Mutating an antibody Fv against acylphosphatase

The surface of acylphosphatase that this antibody covers is made mostly of loops, flanked by part of a helix and a little β-strand. One loop carries a glutamine, a glycine and a phenylalanine, while another presents a run of prolines and alanines. The helix adds charge, with an arginine next to an aspartate.

The target sequence is: MVCKRVIVSGVVQGVFFRDSCRAEAAAQGVAGWVRNLPDGTVEAVFEGTPEAVERMVAWARVGPPAASVNGVAVRDEEPGGRGGFEVRPTP

The starting Fv is: VH: QITLKESGPTLVKPTQTLTLTCTFSGFSVSAPRFQASWIRQPPGKALEWLASIFYDDQTFNNPSLKSRLTVTKDTSKNQVVLTMTNMDPVDTATYYCARTGVTRRWERIIDVWGQGTLVTVSS VL: DIQMTQSPSSLSTSVGDRVTITCRASQGIRNLLAWYQQKPGKAPKLLIYAASNLQSGVASRFSGSGSGTDFTFTISSLQPEDVATYFCQQNYGFHFTFGQGTKLEIK

Co-folded model of the target and the binder:
Amino acid sequence: MVCKRVIVSGVVQGVFFRDSCRAEAAAQGVAGWVRNLPDGTVEAVFEGTPEAVERMVAWARVGPPAASVNGVAVRDEEPGGRGGFEVRPTP
Amino acid sequence: QITLKESGPTLVKPTQTLTLTCTFSGFSVSAPRFQASWIRQPPGKALEWLASIFYDDQTFNNPSLKSRLTVTKDTSKNQVVLTMTNMDPVDTATYYCARTGVTRRWERIIDVWGQGTLVTVSS
Amino acid sequence: DIQMTQSPSSLSTSVGDRVTITCRASQGIRNLLAWYQQKPGKAPKLLIYAASNLQSGVASRFSGSGSGTDFTFTISSLQPEDVATYFCQQNYGFHFTFGQGTKLEIK
């Protein structure tokens, strides 16, 4: 089990990024969460098998059709034993 | 069947604040993936997007108007509310509320429109 | 801001004729373009989404094509009830922008 935190930049808010991310995470069996940040980026945490988490990161580089992703910053984190995937409010 | 109805004043004076209400029937403004938009059409001119609101109350405003626009939701009444400050005669238009839906491929579509309400800004 | 340039601005033609309307985006928008019909005093009605997909309940004589910046809307055989103004609309990013419309009349 691995855990990765990502920051997605570009035109990524107002385009159903969070909702499509949750649907993709469910399809890949990935736990964690996604949220919009006040600076216009999207932050997410993906926890699962190494292969499933890498698929989620690859998906985040593309996003939903209306998104224009400029970059994805990735950091490793310790797995927290999460279940499920949620959309969180903007801090 | 999903319907949207705009309500509010049809005549405002310059400098006044416009408040328009959109009432949803047959669909919850709290539903997942919900997005609503306000769009206006000046007489004989193109449609102009004003603002959008999501089920979680996050909003996006047209940058050319952003300081003038506030969009809120009242989930107890199943309504979306537009407030637009400092009205001017150039803001005379038909104001629509609309639901922004999404396809299975996550393509955004404006799939339900209200009937529209004409707002005239005049002394 | 993505500008939509629509042509022609008006068109007058005969029942049964093929109608073609074009829309150009100021930058690439993939296939994220919709076509609407608007009759006087009425809200727009969605006809086509994602450039080429026919909305449920819309007659098969309406079609769309294109991607990137250049898009075409076609009515294969004009009917009397098709008299309206037609608009394109892009939905790339969070900002919607619309073409100025094409007024379609029957001579």

Residues are numbered sequentially along each chain, not by an antibody numbering scheme. All structures and effects on binding described here are computed predictions, not measurements. Each trial mutates the best design so far and is compared with it.

In the starting model, the heavy-chain CDR-H3 lies over target F16, P65 and the helix. CDR-H2 meets target Q13, G14 and N36, with heavy-chain D56 forming a salt bridge to target R18. The light chain covers the target loop from P65 to S68 and also reaches target G14.

Trial 1 makes heavy-chain W106S in CDR-H3, and the predicted effect is strongly negative. The tryptophan rests against D19, S20 and A23 of the target helix, whereas the serine variant cannot be placed reliably on the target. A small polar side chain probably cannot replace the broad surface of an indole ring. The starting design is kept.

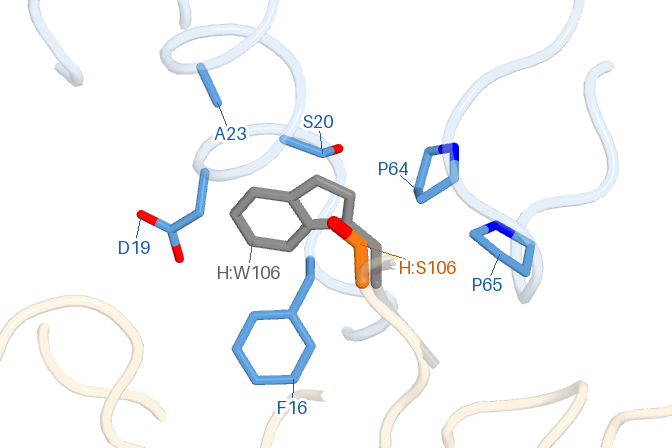
Heavy-chain W106S is laid onto the earlier design's pose, with the old side chain in gray, the new one in orange and target F16, D19, S20, A23, P64 and P65 in blue. The close-ups each come from a single predicted structure, whose polar contacts are dashed; the text goes by what most predictions agree on, which may be fewer bonds.

In trial 2, heavy-chain R108V, also in CDR-H3, outperforms the starting design in silico by a wide margin. Arginine and valine both lie against target F16, but with valine, heavy-chain Q35 and F54 also close onto that ring, and heavy-chain W106 reaches target P65. A compact hydrophobic side chain plausibly suits the phenylalanine better than a long charged one, and leaves its neighbors room to approach. This variant becomes the best design so far.

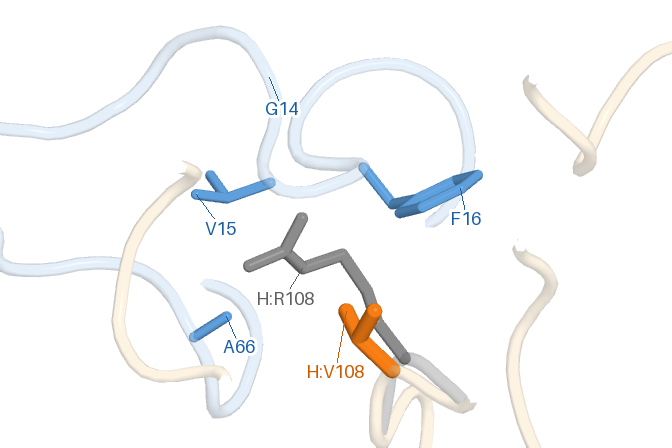
Heavy-chain R108V is shown beside target G14, V15, F16 and A66.

Trial 3 pairs heavy-chain T100V with light-chain R30K, and the combination is predicted to be beneficial. In CDR-H3, valine only grazes target F16, as threonine does. In CDR-L1, lysine keeps the arginine's hydrogen bonds to the backbone of target P65 and A67. Meanwhile, heavy-chain F54 loses its contact with target F16. These contacts do not explain the gain, and neither mutation can be credited alone. Both are carried forward.

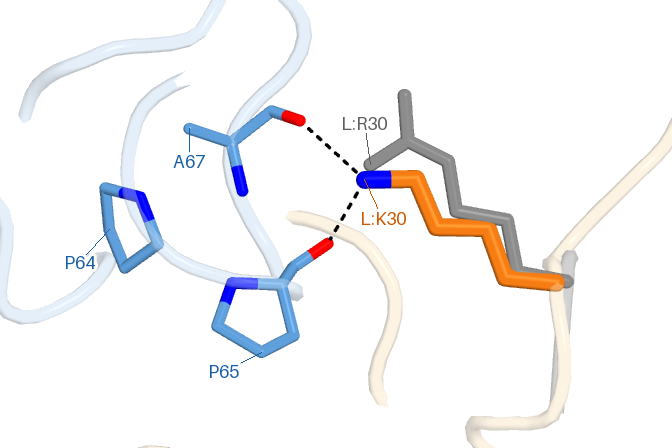
Light-chain R30K is shown with target P64, P65 and A67.

Trial 4 combines heavy-chain R105N and V108R, with a strongly negative predicted effect. Either residue at CDR-H3 position 105 makes only marginal contact with target P65, and the restored arginine at 108 still lies against target F16. Because V108R reverses the mutation tested alone in trial 2, it is the likelier cause, although R105N may contribute. Neither is kept.

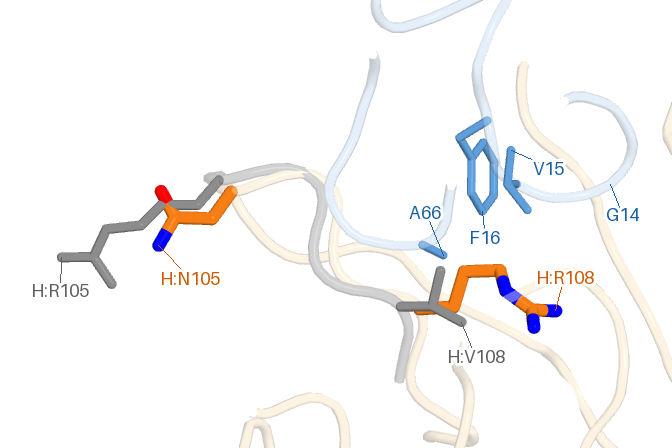
Heavy-chain V108R and R105N appear with target G14, V15, F16 and A66.

Heavy-chain Q35F and Q58Y, made together in trial 5, are predicted to be highly deleterious. Beforehand, Q35 in CDR-H1 touches target F16, and Q58 in CDR-H2 hydrogen-bonds to target Q13 and N36. With both replaced, no dependable complex emerges. The aromatic rings may crowd the interface or disrupt its polar contacts, but their separate effects are unknown. Both glutamines stay.

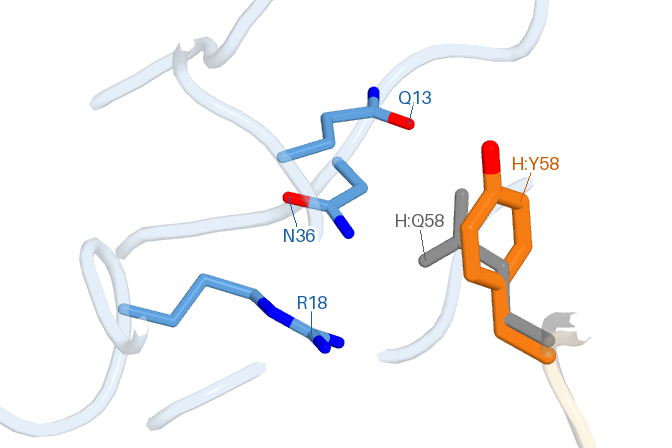
Heavy-chain Q58Y is laid onto the earlier design's pose near target Q13, R18 and N36.

Trial 6 introduces heavy-chain W106G, which severely underperforms in silico. In the best design so far, the tryptophan spans target F16, D19, S20 and A23, linking the loop to the helix. Glycine has no side chain to fill that space and, as with serine, the antibody's placement becomes uncertain. Lost packing is the simplest reading of both results, so the tryptophan is retained.

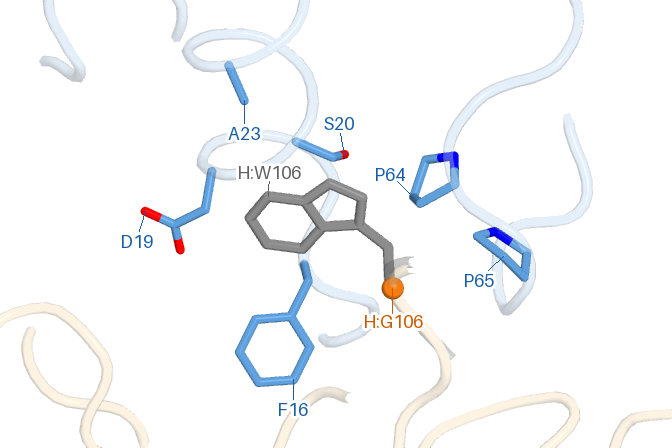
Heavy-chain W106G is overlaid on the earlier design's pose with target F16, D19, S20, A23, P64 and P65.

For trial 7, light-chain N91Y and F94Y in CDR-L3, the predicted effect is negative. Position 91 only brushes target A66 before and after, and either ring at position 94 sits against target V11 and G14. Extra bulk at 91 or a hydroxyl near nonpolar surface at 94 could be costly, but the unchanged contacts offer no clear explanation. The pair is dropped.

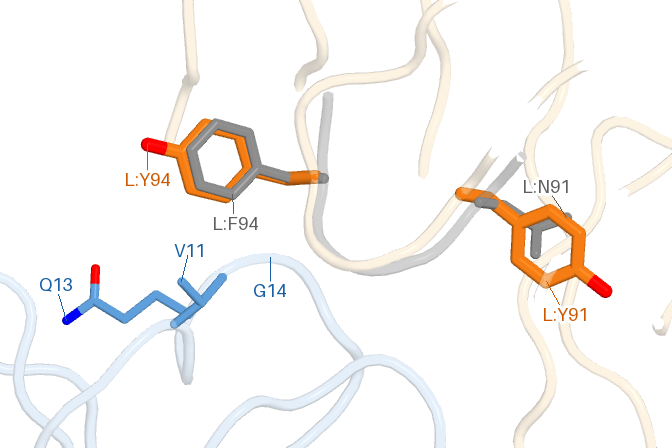
Light-chain F94Y and N91Y are shown with target V11, Q13 and G14.

Trial 8, light-chain L32F in CDR-L1, is predicted to be strongly deleterious. Phenylalanine meets target P65 and A66 just as leucine does, yet heavy-chain E107 loses its contact with target P65, and light-chain K30 loses its hydrogen bond to that proline's backbone. The larger ring seems to keep its own place at its neighbors' expense, which is why the surroundings of a mutation deserve inspection too. Leucine stays.

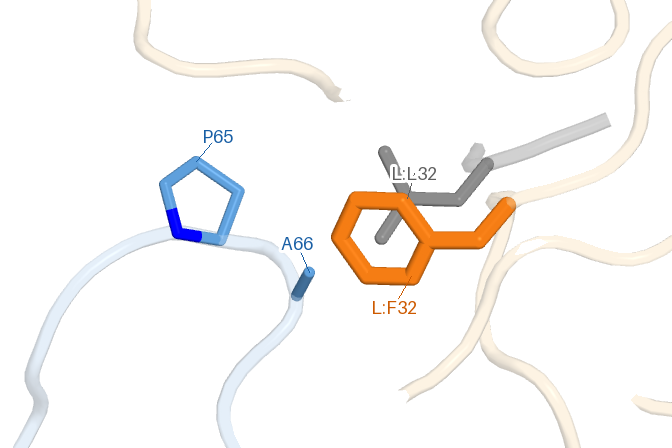
Light-chain L32F is drawn next to target P65 and A66.

In trial 9, heavy-chain Q58D is predicted to be neutral. Glutamine hydrogen-bonds to target Q13 and N36, while aspartate keeps N36 and exchanges Q13 for target T90. One polar contact may roughly compensate for the other. With no clear gain, the best design so far is unchanged.

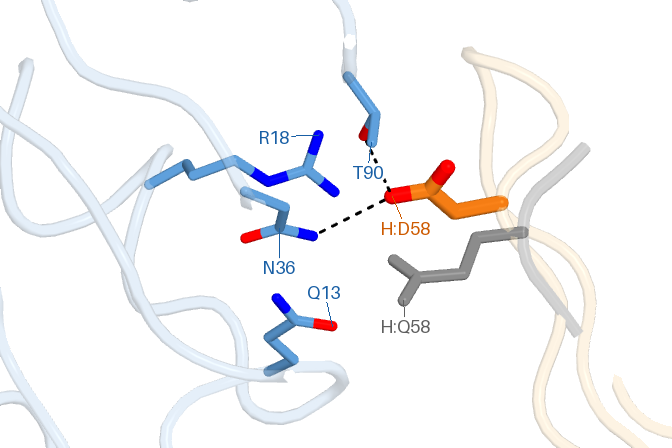
Heavy-chain Q58D is shown among target Q13, R18, N36 and T90.

Trial 10 makes heavy-chain Y55G and light-chain K30N, and the variant underperforms in silico. The CDR-H2 tyrosine lightly touches target R18, D19 and V87, whereas glycine makes no consistent contact. The lysine's hydrogen bonds to the backbone of target P65 and A67 give way to a glancing contact with P65. Asparagine is probably too short to reach the same backbone groups, although removing the tyrosine may also matter. Neither mutation is adopted.

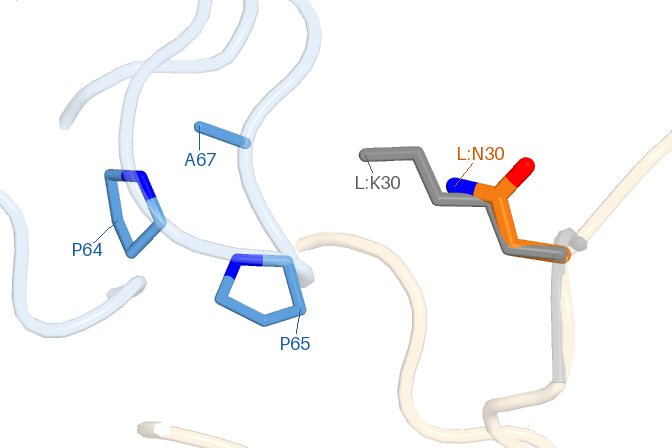
Light-chain K30N appears beside target P64, P65 and A67.

Heavy-chain F60N, in trial 11, has a large negative predicted effect. This CDR-H2 phenylalanine lies over target Q13 and G14, and asparagine scarcely reaches G14. Glycine leaves the target backbone open to a flat ring, a fit that a small polar amide is unlikely to reproduce. The phenylalanine is kept.

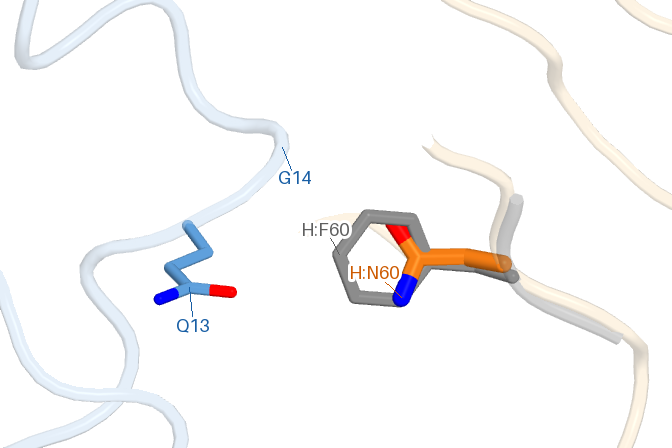
Heavy-chain F60N is shown with target Q13 and G14.

Trial 12 makes heavy-chain F54S, also in CDR-H2, which is predicted to be beneficial. The phenylalanine's contact with target G14 disappears, and serine only skims target R18. Elsewhere, however, heavy-chain V100 now settles against target F16. The gain may therefore be indirect, with the removal of a bulky ring letting CDR-H3 sit closer. F54S joins the mutations from trials 2 and 3 in the best design so far.

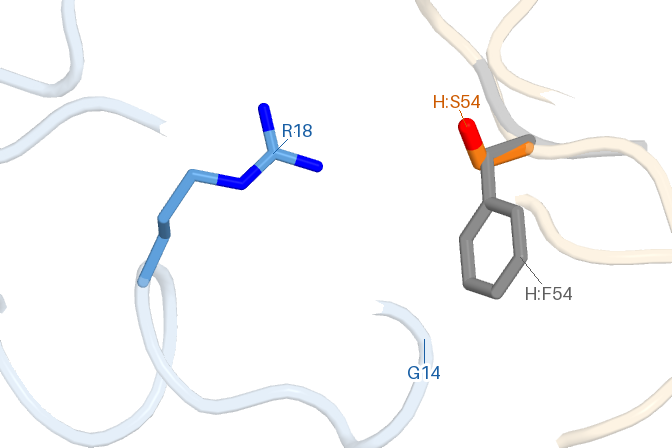
Heavy-chain F54S is drawn with target G14 and R18.

In trial 13, light-chain G93E in CDR-L3 makes little difference in silico. The backbone hydrogen bond to target A66 persists, and glutamate adds contacts with target V11 and S68. The cost of bringing a charge near nonpolar surface might offset the added packing. More contact does not always mean a better prediction, and the glycine stays.

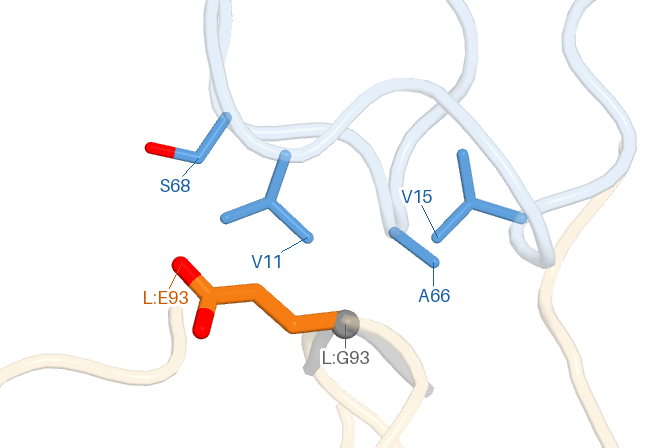
Light-chain G93E is shown with target V11, V15, A66 and S68.

Trial 14 tests heavy-chain Q58H, and the predicted effect is negative. In place of glutamine's hydrogen bonds to target Q13 and N36, histidine bonds to and presses against target N36 and T90. Aspartate makes the same exchange of partners in trial 9 without penalty, so losing Q13 is not a sufficient explanation. The rigid ring may fit less comfortably, but the contacts do not settle this. Glutamine remains.

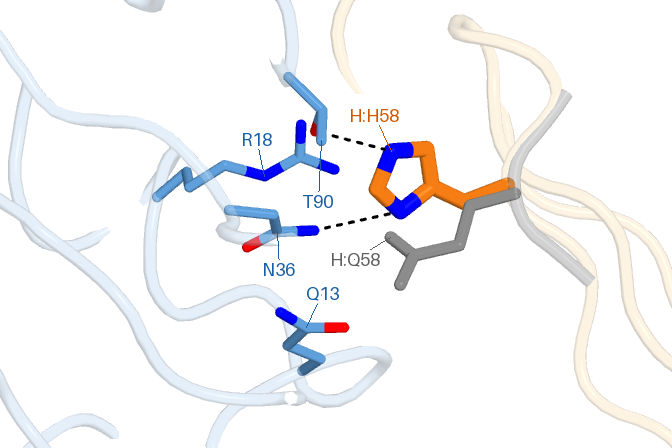
Heavy-chain Q58H appears among target Q13, R18, N36 and T90.

With heavy-chain W106L, trial 15 falls far below the best design so far in silico. Leucine touches target S20 and P65, giving up the tryptophan's contacts with target F16, D19 and A23. Heavy-chain Q58 gains a hydrogen bond to target T90, while heavy-chain E107 parts from target P65. Taken with serine and glycine, this suggests that the position needs breadth as well as hydrophobicity. The mutation is discarded.

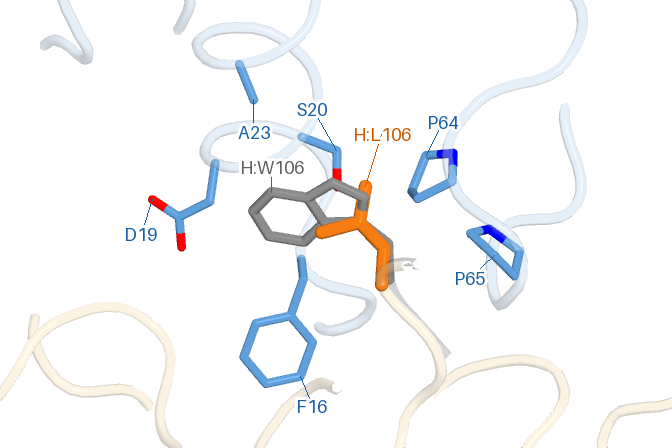
Heavy-chain W106L is shown with target F16, D19, S20, A23, P64 and P65.

Trial 16, heavy-chain F60P, is predicted to be deleterious. The ring's packing against target Q13 and G14 shrinks to a faint contact with G14. Although heavy-chain W106 gains contact with target P65, hydrogen bonds are lost between heavy-chain Q58 and target N36, and between light-chain K30 and the backbone of target A67. As with asparagine, the missing aromatic face is a likely cause, and proline is not kept.

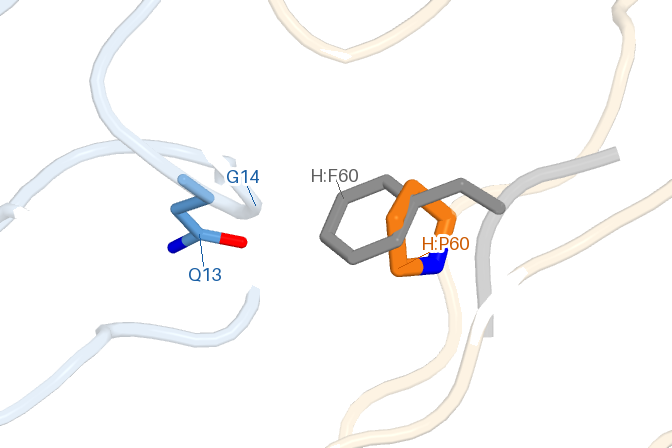
Heavy-chain F60P is drawn beside target Q13 and G14.

The best design overall is the one from trial 12, carrying heavy-chain F54S, T100V and R108V and light-chain R30K. It far outperforms the starting design in silico, and its interface is predicted with confidence.

Its sequence is: VH: QITLKESGPTLVKPTQTLTLTCTFSGFSVSAPRFQASWIRQPPGKALEWLASISYDDQTFNNPSLKSRLTVTKDTSKNQVVLTMTNMDPVDTATYYCARVGVTRRWEVIIDVWGQGTLVTVSS VL: DIQMTQSPSSLSTSVGDRVTITCRASQGIKNLLAWYQQKPGKAPKLLIYAASNLQSGVASRFSGSGSGTDFTFTISSLQPEDVATYFCQQNYGFHFTFGQGTKLEIK

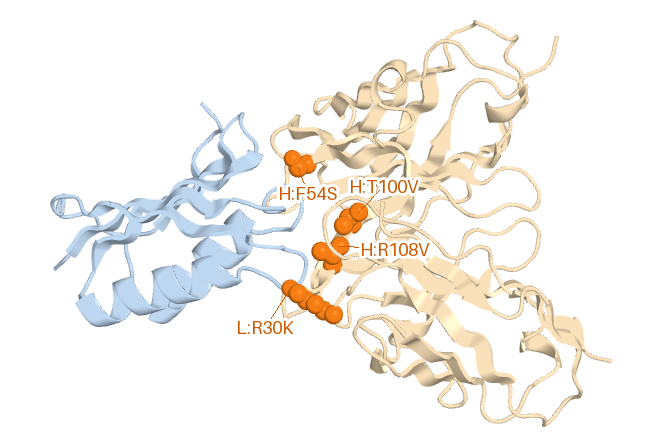
The final complex is shown with the target in pale blue, the antibody in pale orange and the side chains that differ from the start as orange spheres.

Against this target, the predictions favor a close, largely nonpolar enclosure of target F16, formed by heavy-chain Q35, V100, V102, W106 and V108. Compact valine is much preferred to arginine at heavy-chain 108, and serine is preferred to phenylalanine at nearby heavy-chain 54. Large aromatic side chains are favored at heavy-chain 106, where tryptophan covers the target helix, and at heavy-chain 60, where phenylalanine covers target Q13 and G14.

Around this core, the favored design keeps the salt bridge from heavy-chain D56 to target R18, and either glutamine or aspartate serves at heavy-chain 58 as a hydrogen-bond partner for target N36. The target loop from P65 to A67 is met by leucine at light-chain 32, the backbone of light-chain 93 and a long hydrogen-bond donor at light-chain 30. The predictions argue against shrinking heavy-chain W106 or F60, and against arginine at heavy-chain 108, histidine at heavy-chain 58 or phenylalanine at light-chain 32. Asparagine at light-chain 30, glycine at heavy-chain 55, aromatics at heavy-chain 35 and 58, and tyrosines at light-chain 91 and 94 also call for caution, though that evidence comes from paired mutations.